The target is a DUF4258 domain-containing protein from Nitrospirota.

Target sequence: MEIDAIRTSISKGNFFVTDHALTEGFKDGISVADILHVIQTRKIIDQYPDRKWYLIYGHSADTTPVHVVVDFSAGRSVDIVTTYVPQQDQWIKSQIRKKESARQQGLS

Starting nanobody, numbered sequentially along the chain: EVQLVESGGGVVQPGGSLRLSCVASRITSSLQYMAWYRQTPGNQRDWLATIFSSGFKRYADSVKGRFTVSRDNAKNTVYLQMNSLRPEDTALYYCRDDLRDYWGQGTLVTVSS

Modelled complex:
């Protein structure tokens, strides 16, 4: 499923925010509105093709960096399975995993 | 830096069960979501299951109903209970910290009569 099809499903109300994602969002100050805005406007920074998940990076309304993981395996609807504020000790510019950066440099 | 060590692999007959363990060490923050994968020779690693810190779980269709993922947050350990094993489940099984992109070295499961 292309990101445009995911955005269309969101716009039509064909989505669920899982209880896990709601709980994690609450802990990190991420609203449902923030989640939907990130999906609609922002950049896929990783994908898990065999499970049909995207990791999407953006910002909350107050400019905090946000990651959203969407599961589109059901085909007709999209699950938001988790969301969180990316930790600076794990991510470069909230987009590149520090382990992944080392792997790209041939250090893994 | 996180270290992941899988264990519990072995040889089992079809219809048998195994429980795999993945112990994480050198953790600087909580394990948010952990996954199990497997790989057969000449193929890419296949995702099997993910478990989140809350205990929320997702499974690949190929193992749903036969495999159960669980976790013990106090021990930084994730488990894969594999039941009703089939010869096609023969593979090297890996755990992965999906968030940090760290992999274990794998534990071999062989299902043969």
């Amino acid at each position: 499923m292309e990101i445009d099809a995911i955005r269309t499903s969101i716009s039509k109300g064909n989505f669920f925010v899982t209880d896990h994602a709601l709980t994690e969002g609450f802990k990190d100050g991420i609203s449902v509105a923030d989640i939907l805005h990130v999906i609609q406007t922002r950049k896929i920074i990783d994908q898990y093709p065999d499970r049909k998940w995207y990791l999407i990076y953006g910002h909350s309304a107050d400019t905090t960096p946000v990651h959203v993981v969407v599961d589109f395996s059901a085909g007709r609807s999209v699950d938001i399975v988790t969301t969180y504020v990316p930790q600076q000790d794990q991510w470069i510019k909230s987009q590149i995993r520090k382990k992944e950066s080392a792997r790209q440099q041939g250090l893994s | 830096e996180v270290q992941l060590v899988e264990s519990g692999g072995g040889v089992v007959q079809p219809g048998g069960s195994l429980r795999l363990s993945c112990v994480a060490s050198r953790i600087t923050s909580s394990l948010q979501y952990m996954a199990w994968y497997r790989q057969t020779p000449g193929n890419q690693r296949d995702w099997l299951a993910t478990i989140f810190s809350s205990g929320f779980k997702r499974y690949a269709d190929s193992v749903k109903g036969r495999f159960t993922v669980s976790r013990d947050n106090a021990k930084n350990t994730v488990y894969l209970q594999m039941n009703s094993l089939r010869p096609e489940d023969t593979a090297l099984y890996y755990c992965r910290d999906d968030l940090r992109d760290y992999w274990g070295q794998g534990t071999l499961v062989t299902v043969s009569s």

None of these binders has been made or assayed, so every structure and outcome is a computed prediction.

## Variant 1

What follows from changing the binder's Phe52 to Leu and Arg100 to Tyr? Predicted affinity is far lower, and the starting design remains the incumbent. Phe52, in CDR2, nestles against target His20, Trp53, Val81 and Thr82, whereas Arg100, in CDR3, only grazes the target. The variant has no reliable binding pose, perhaps because leucine cannot cover the same surface as the ring.

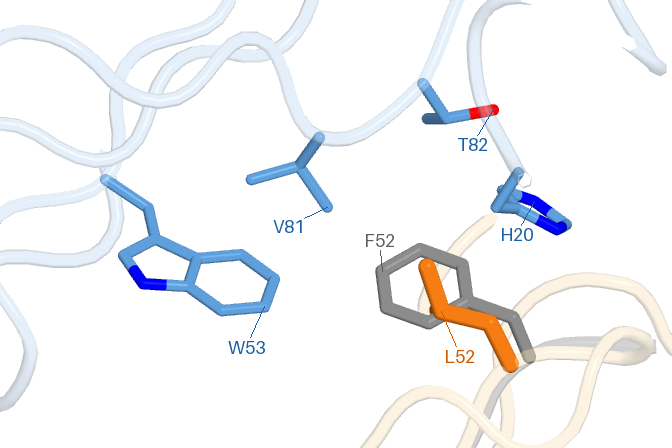
Phe52 to Leu near target His20, Trp53, Val81 and Thr82, with the old side chain gray, the new one orange and target residues blue. Here and below, any dashes link polar atoms that lie close in one sampled model; some don't hold up in repeat predictions, and the text doesn't count them.

## Variant 2

How do Arg96 to Asn and Tyr102 to Ile fare in CDR3? They rank lower, with no dependable pose. Asparagine removes a positive charge near target Arg51, which might seem helpful, but isoleucine replaces a ring resting against target Lys99. Either could be responsible.

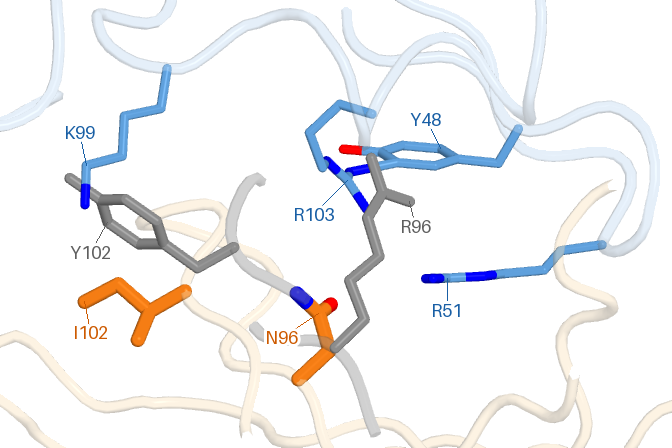
Arg96 to Asn and Tyr102 to Ile, with target Arg51 and Lys99.

## Variant 3

What about Ser54 to Arg with Arg58 to His, both in CDR2? The pair underperforms badly in silico and cannot be placed with confidence. In the incumbent, Ser54 hydrogen-bonds to target His20, while Arg58 lies against target Trp53 and forms salt bridges with Asp71 and Asp79. Histidine, shorter and mostly uncharged, probably cannot serve both acids.

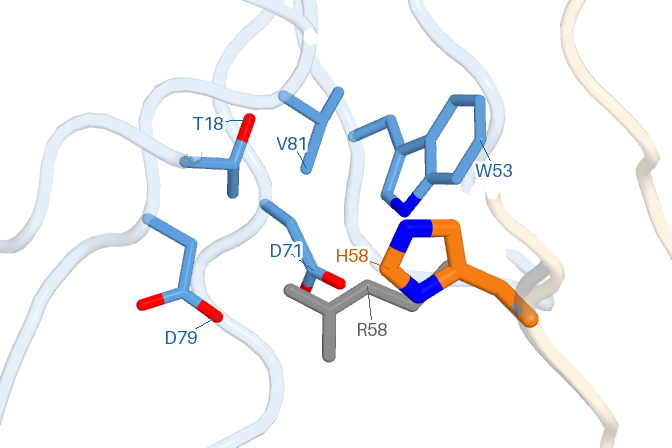
Arg58 to His, overlaid on the incumbent's pose, with target Trp53, Asp71 and Asp79.

## Variant 4

What is the effect of Leu99 to Met and Arg100 to Gln? Predicted affinity is higher, and this variant becomes the incumbent. Methionine keeps leucine's contact with target Tyr84 and backbone hydrogen bond to Arg97, but loses Trp91. Glutamine settles against target Gln90, which arginine only brushed, and removes a positive charge near target Arg97 and Lys99, a plausible benefit. Binder Asp98 switches its backbone hydrogen bond from target Arg97 to Tyr48.

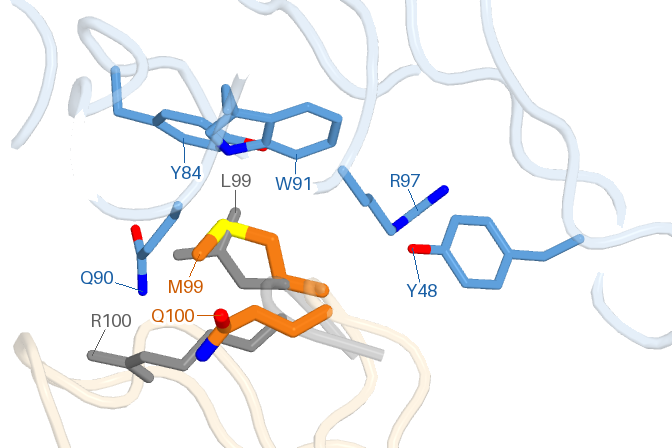
Leu99 to Met and Arg100 to Gln, with target Tyr84, Gln90, Trp91 and Arg97.

## Variant 5

How does CDR2 respond to Phe56 to Leu and Arg58 to Asp? These are expected to reduce affinity sharply, and the pose is uncertain. Phe56 covers target Thr18, His20 and Val81, which leucine may do less well. Aspartate at 58 would face target Asp71 and Asp79, probably turning attraction into repulsion.

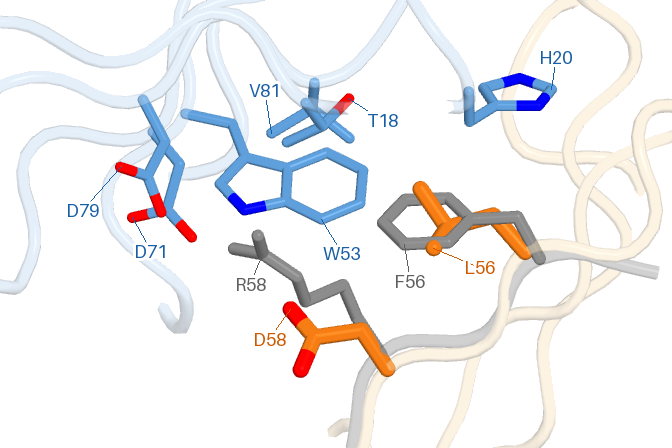
Phe56 to Leu and Arg58 to Asp, overlaid on the incumbent's pose, with target His20, Asp71 and Asp79.

## Variant 6

Where do Ser30 to Lys and Phe52 to Asn leave the design? It ranks far lower, without a trustworthy pose. Ser30, in CDR1, scarcely reaches target Gln90, so the likelier cost is putting a small polar amide where Phe52 meets target Trp53 and Val81.

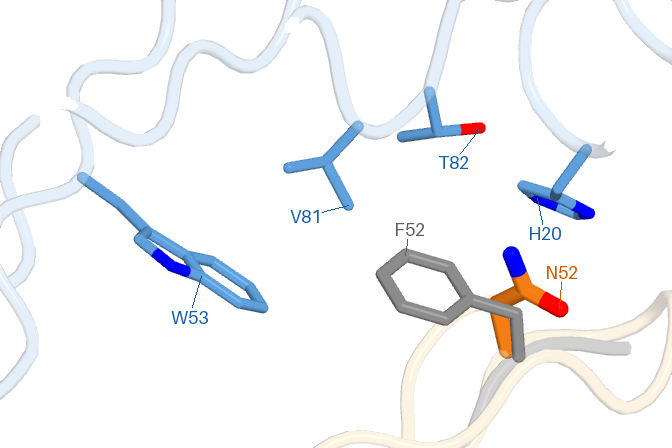
Phe52 to Asn, overlaid on the incumbent's pose, with target His20, Trp53, Val81 and Thr82.

## Variant 7

What happens with Ser29 to Val, Tyr33 to Arg and Phe56 to Val? Together they are predicted to be strongly deleterious, and no convincing complex emerges. In CDR1, Ser29 hydrogen-bonds to target Asp89 and Gln90, which valine's side chain cannot do. Tyr33 bonds to target Tyr48 and leans on Tyr84. With the Phe56 ring also gone, the blame cannot be apportioned.

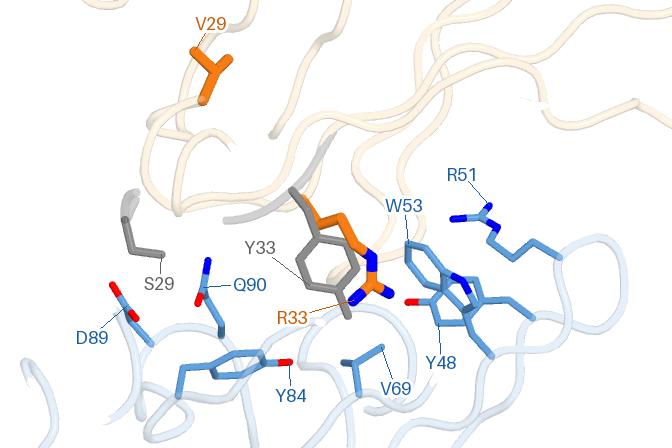
Ser29 to Val and Tyr33 to Arg, overlaid on the incumbent's pose, with target Tyr48, Tyr84, Asp89 and Gln90.

## Variant 8

What comes of Ser30 to Arg, Phe56 to Asp and Tyr102 to Lys? Predicted affinity is much lower. The binder shifts, and Arg30 forms salt bridges with target Glu24 and Asp28, though close to Lys27. Asp56 only skims the surface phenylalanine covered, and Lys102 brings a like charge to target Lys99. Binder Gln32 gains contacts, but hydrogen bonds to target Tyr48 disappear. The new interactions apparently cannot offset the losses.

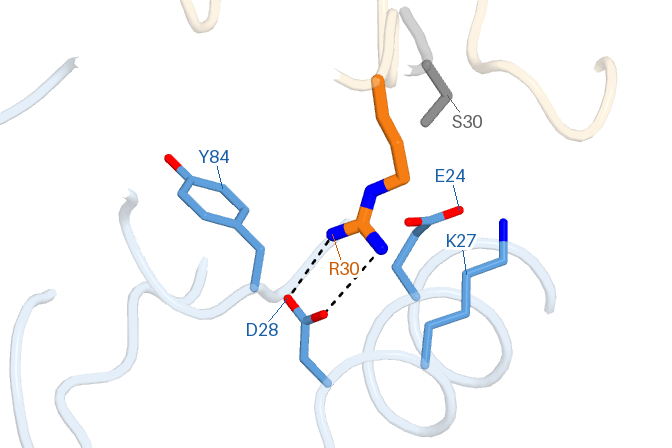
Ser30 to Arg, with the incumbent overlaid on the new pose, near target Glu24, Lys27 and Asp28.

## Variant 9

How do Thr50 to Ile, Arg96 to Leu and Asp98 to Glu perform? They underperform by a wide margin in silico, leaving the pose unresolved. All three sit near target Arg51, which hydrogen-bonds to Thr50 and pairs with Asp98. Isoleucine lacks the hydroxyl, and the longer glutamate may misplace the charge.

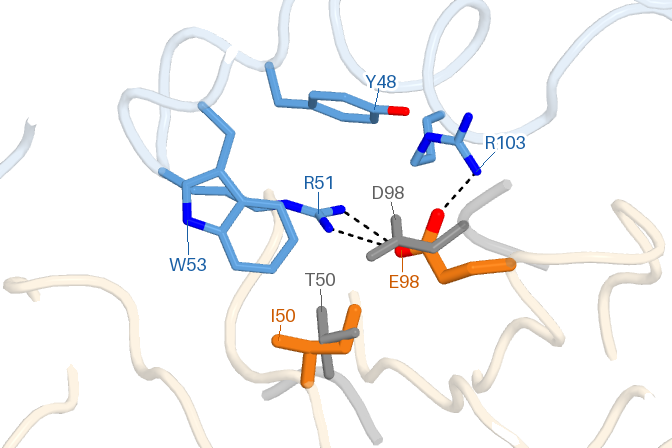
Thr50 to Ile and Asp98 to Glu, with target Tyr48, Arg51 and Trp53.

## Variant 10

What do Thr28 to Tyr and Arg96 to Tyr bring? The variant ranks far lower. Tyr28, in CDR1, finds no lasting partner, and Tyr96 hardly meets target Arg51. The like-charge pairing is gone, but so are hydrogen bonds from binder Thr50 to target Arg51 and from binder Tyr33 and Asp98 to target Tyr48. Asp98 bonds to target Arg97 instead. Arg96 may help organize its neighbors despite its charge.

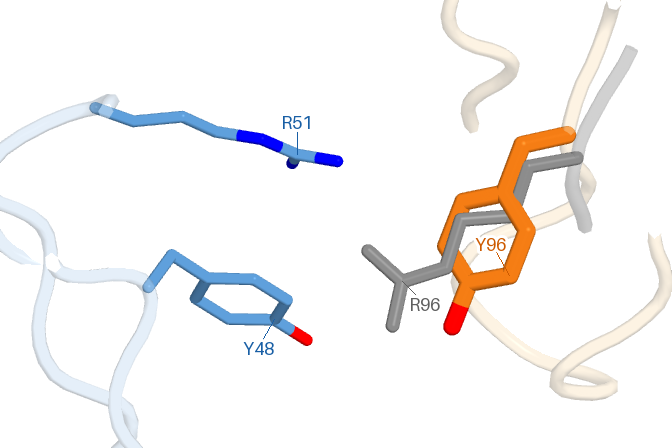
Arg96 to Tyr, with target Tyr48 and Arg51.

## Variant 11

What if Phe56 to Ser accompanies Met99 to Leu and Gln100 to Arg? The combination is expected to reduce affinity greatly, and its placement is unreliable. It restores the lower-ranked starting CDR3, giving up the glutamine against target Gln90, while serine offers little to cover target Thr18 and His20. Both probably contribute.

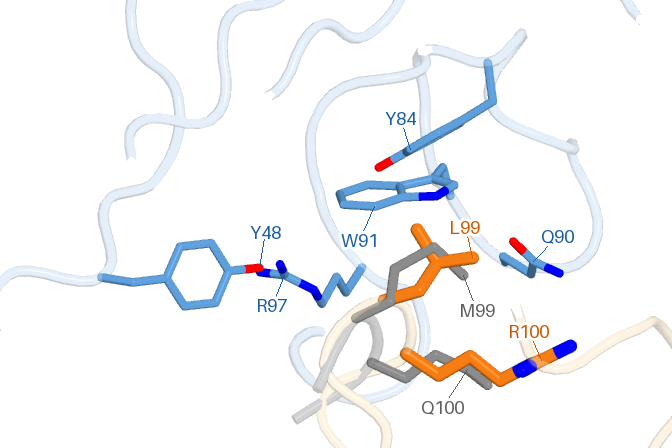
Met99 to Leu and Gln100 to Arg, with target Tyr84, Gln90, Trp91 and Arg97.

## Variant 12

How does the design take Ser29 to Gln and Phe56 to Asn? Its predicted affinity is far lower. Gln29 still touches target Asp89 and Gln90, but without serine's hydrogen bonds. Asn56 keeps target His20 and lets go of Thr18 and Val81. Merely staying in contact seems insufficient.

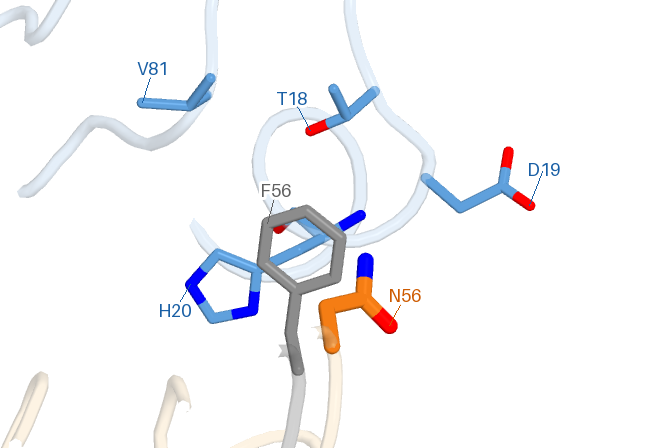
Phe56 to Asn, with target Thr18, His20 and Val81.

## Variant 13

What results from Ser29 to Arg, Tyr33 to Leu and Tyr102 to Phe? This set is predicted to be highly deleterious, with no credible pose. Each substitution removes a hydroxyl, including those bonding to target Asp89, Gln90 and Tyr48. Arginine may also be too bulky at 29, but the effects cannot be separated.

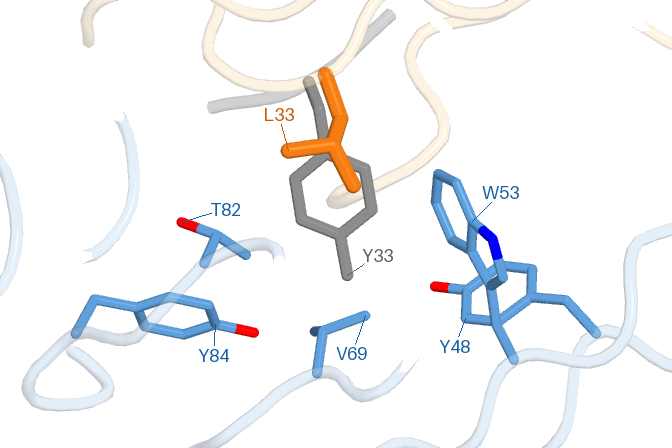
Tyr33 to Leu, with target Tyr48, Trp53 and Tyr84.

## Variant 14

Where do Ser30 to Arg, Arg58 to Phe and Gln100 to Ser rank? They rank far below the incumbent, and the binding geometry is unclear. Phenylalanine could still lie against target Trp53, but cannot form salt bridges with Asp71 and Asp79, a likely cost. Serine may also fall short of target Gln90.

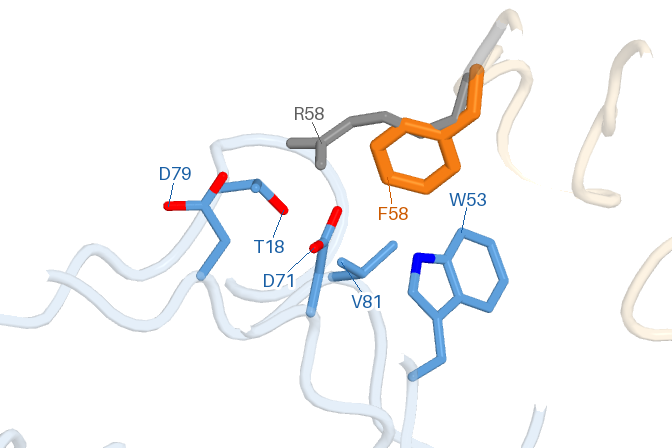
Arg58 to Phe, overlaid on the incumbent's pose, with target Trp53, Asp71 and Asp79.

## Variant 15

What about Ser30 to Thr with Met99 to Leu and Gln100 to Arg? The variant underperforms heavily in silico. Thr30 makes no stable contact. Leu99 reaches target Tyr84, Gln90 and Trp91, but Arg100 only brushes target Gln90 and Lys99. Binder Asp98 loses its backbone bond to target Tyr48, and binder Asp101 its salt bridge with target Lys99. Since leucine adds contacts, arginine is the likelier culprit, though threonine may contribute.

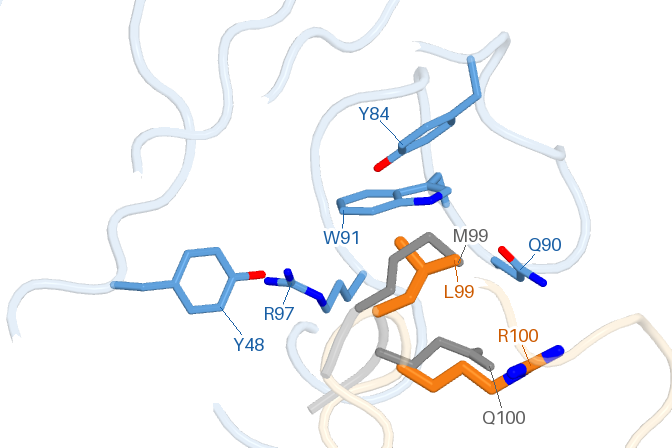
Met99 to Leu and Gln100 to Arg, with target Tyr48, Tyr84, Gln90 and Trp91.

## Variant 16

What do Ser29 to Glu and Phe56 to Tyr do? They are expected to reduce affinity. Glu29 touches target Gln87 but gives up serine's hydrogen bonds and sits near the like charge of target Asp89, a plausible penalty. Tyr56 retains target Thr18 and His20, though not Val81.

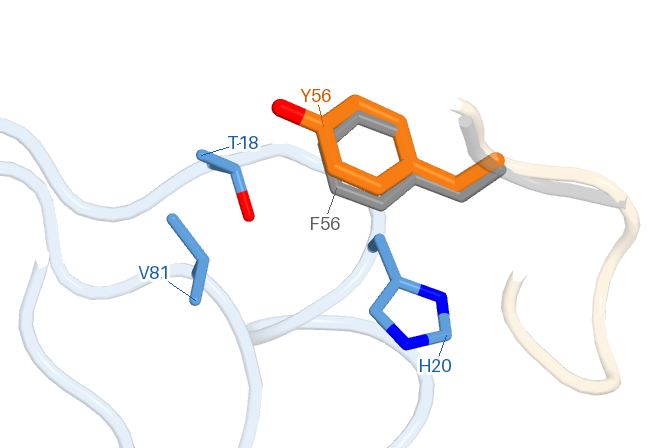
Phe56 to Tyr, with target Thr18, His20 and Val81.

## Variant 17

How do Tyr33 to Met and Arg58 to Lys compare? They outperform the incumbent in silico and are carried forward. Lysine preserves the contact with target Trp53 and both salt bridges, to Asp71 and Asp79. Methionine trades target Tyr48 and Tyr84 for Trp53, which binder framework residue Trp47 now also touches. Fuller burial of the target's tryptophan may explain the gain, and it suggests the tyrosine's hydrogen bond is dispensable.

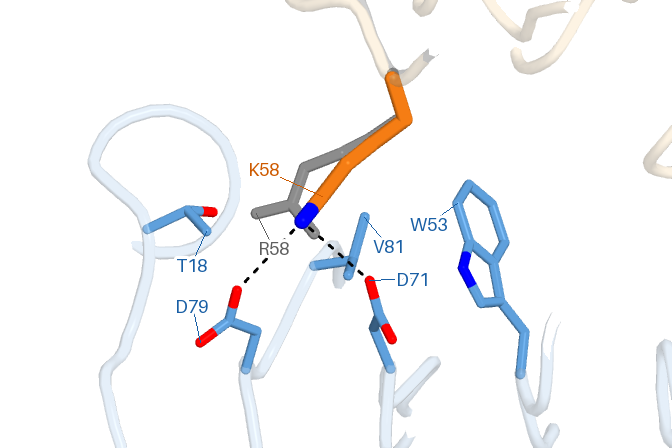
Arg58 to Lys, with target Trp53, Asp71 and Asp79.

## Variant 18

What follows from Asp101 to Glu and Tyr102 to Phe in CDR3? Predicted affinity is lower. Asp101 holds target Lys99 through a salt bridge and a backbone hydrogen bond. The longer glutamate pairs with target Arg97 instead and comes near the target's acidic Asp46 and Glu100, while Phe102 only grazes target Lys99. A looser hold on that lysine probably matters.

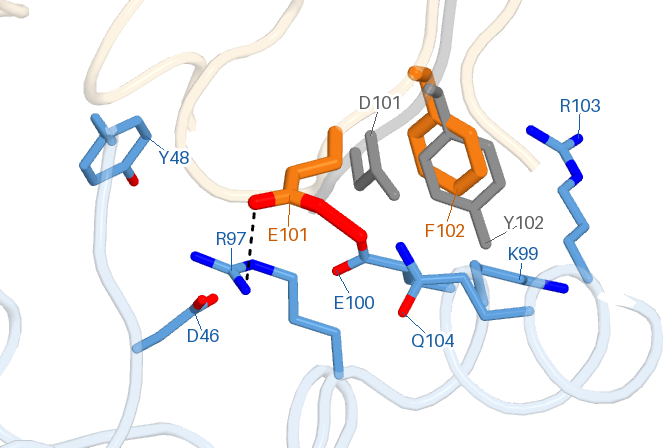
Asp101 to Glu and Tyr102 to Phe, with target Asp46, Arg97, Lys99 and Glu100.

## Variant 19

What is the effect of Lys57 to Ala, Lys58 to Arg and Met99 to Leu? They are predicted to be beneficial, making this the new incumbent. Arg58 keeps both salt bridges and fits more closely against target Asp79. Leu99 regains target Trp91, now with binder Gln100 beside it, although binder Trp47 loses target Trp53. Position 57 has no persistent target contact before or after, so contacts cannot explain any part it plays.

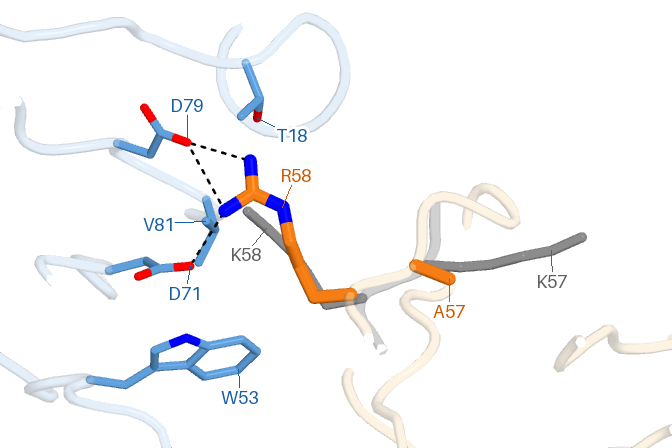
Lys57 to Ala and Lys58 to Arg, with target Trp53, Asp71 and Asp79.

## What the predictions favor

Variant 19 is the best design overall, ranking far higher than the start, with a confidently modelled interface. Its net substitutions are Tyr33 to Met, Lys57 to Ala and Arg100 to Gln.

Final sequence: EVQLVESGGGVVQPGGSLRLSCVASRITSSLQMMAWYRQTPGNQRDWLATIFSSGFARYADSVKGRFTVSRDNAKNTVYLQMNSLRPEDTALYYCRDDLQDYWGQGTLVTVSS

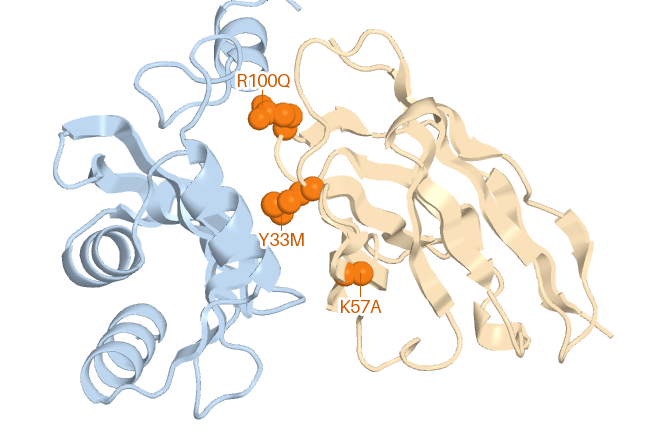
The final complex, with the target pale blue, the binder pale orange and side chains that differ from the start as orange spheres.

No substitution is tested alone, so these preferences are inferences. In CDR2, the predictions favor phenylalanine at 52 and 56 over the target surface around His20, with Ser54 hydrogen-bonding to that histidine. Position 58 needs a long, positive side chain, arginine or lysine, for target Asp71 and Asp79. In CDR1, methionine at 33 suits target Trp53, and a small hydroxyl at 29 suits target Gln90.

Target Arg51 is best met by the binder's Thr50, Asp98 and framework Tyr37, with Arg96 retained despite its charge. The rest of CDR3 favors leucine or methionine at 99 against target Tyr84, neutral glutamine at 100 against target Gln90, and Asp101 and Tyr102 beside target Lys99.

The predictions argue against smaller or polar replacements for either phenylalanine, losing the positive charge at 58, enlarging Ser29 or Ser30, lengthening Asp98 or Asp101, and placing a positive charge at 100 or 102.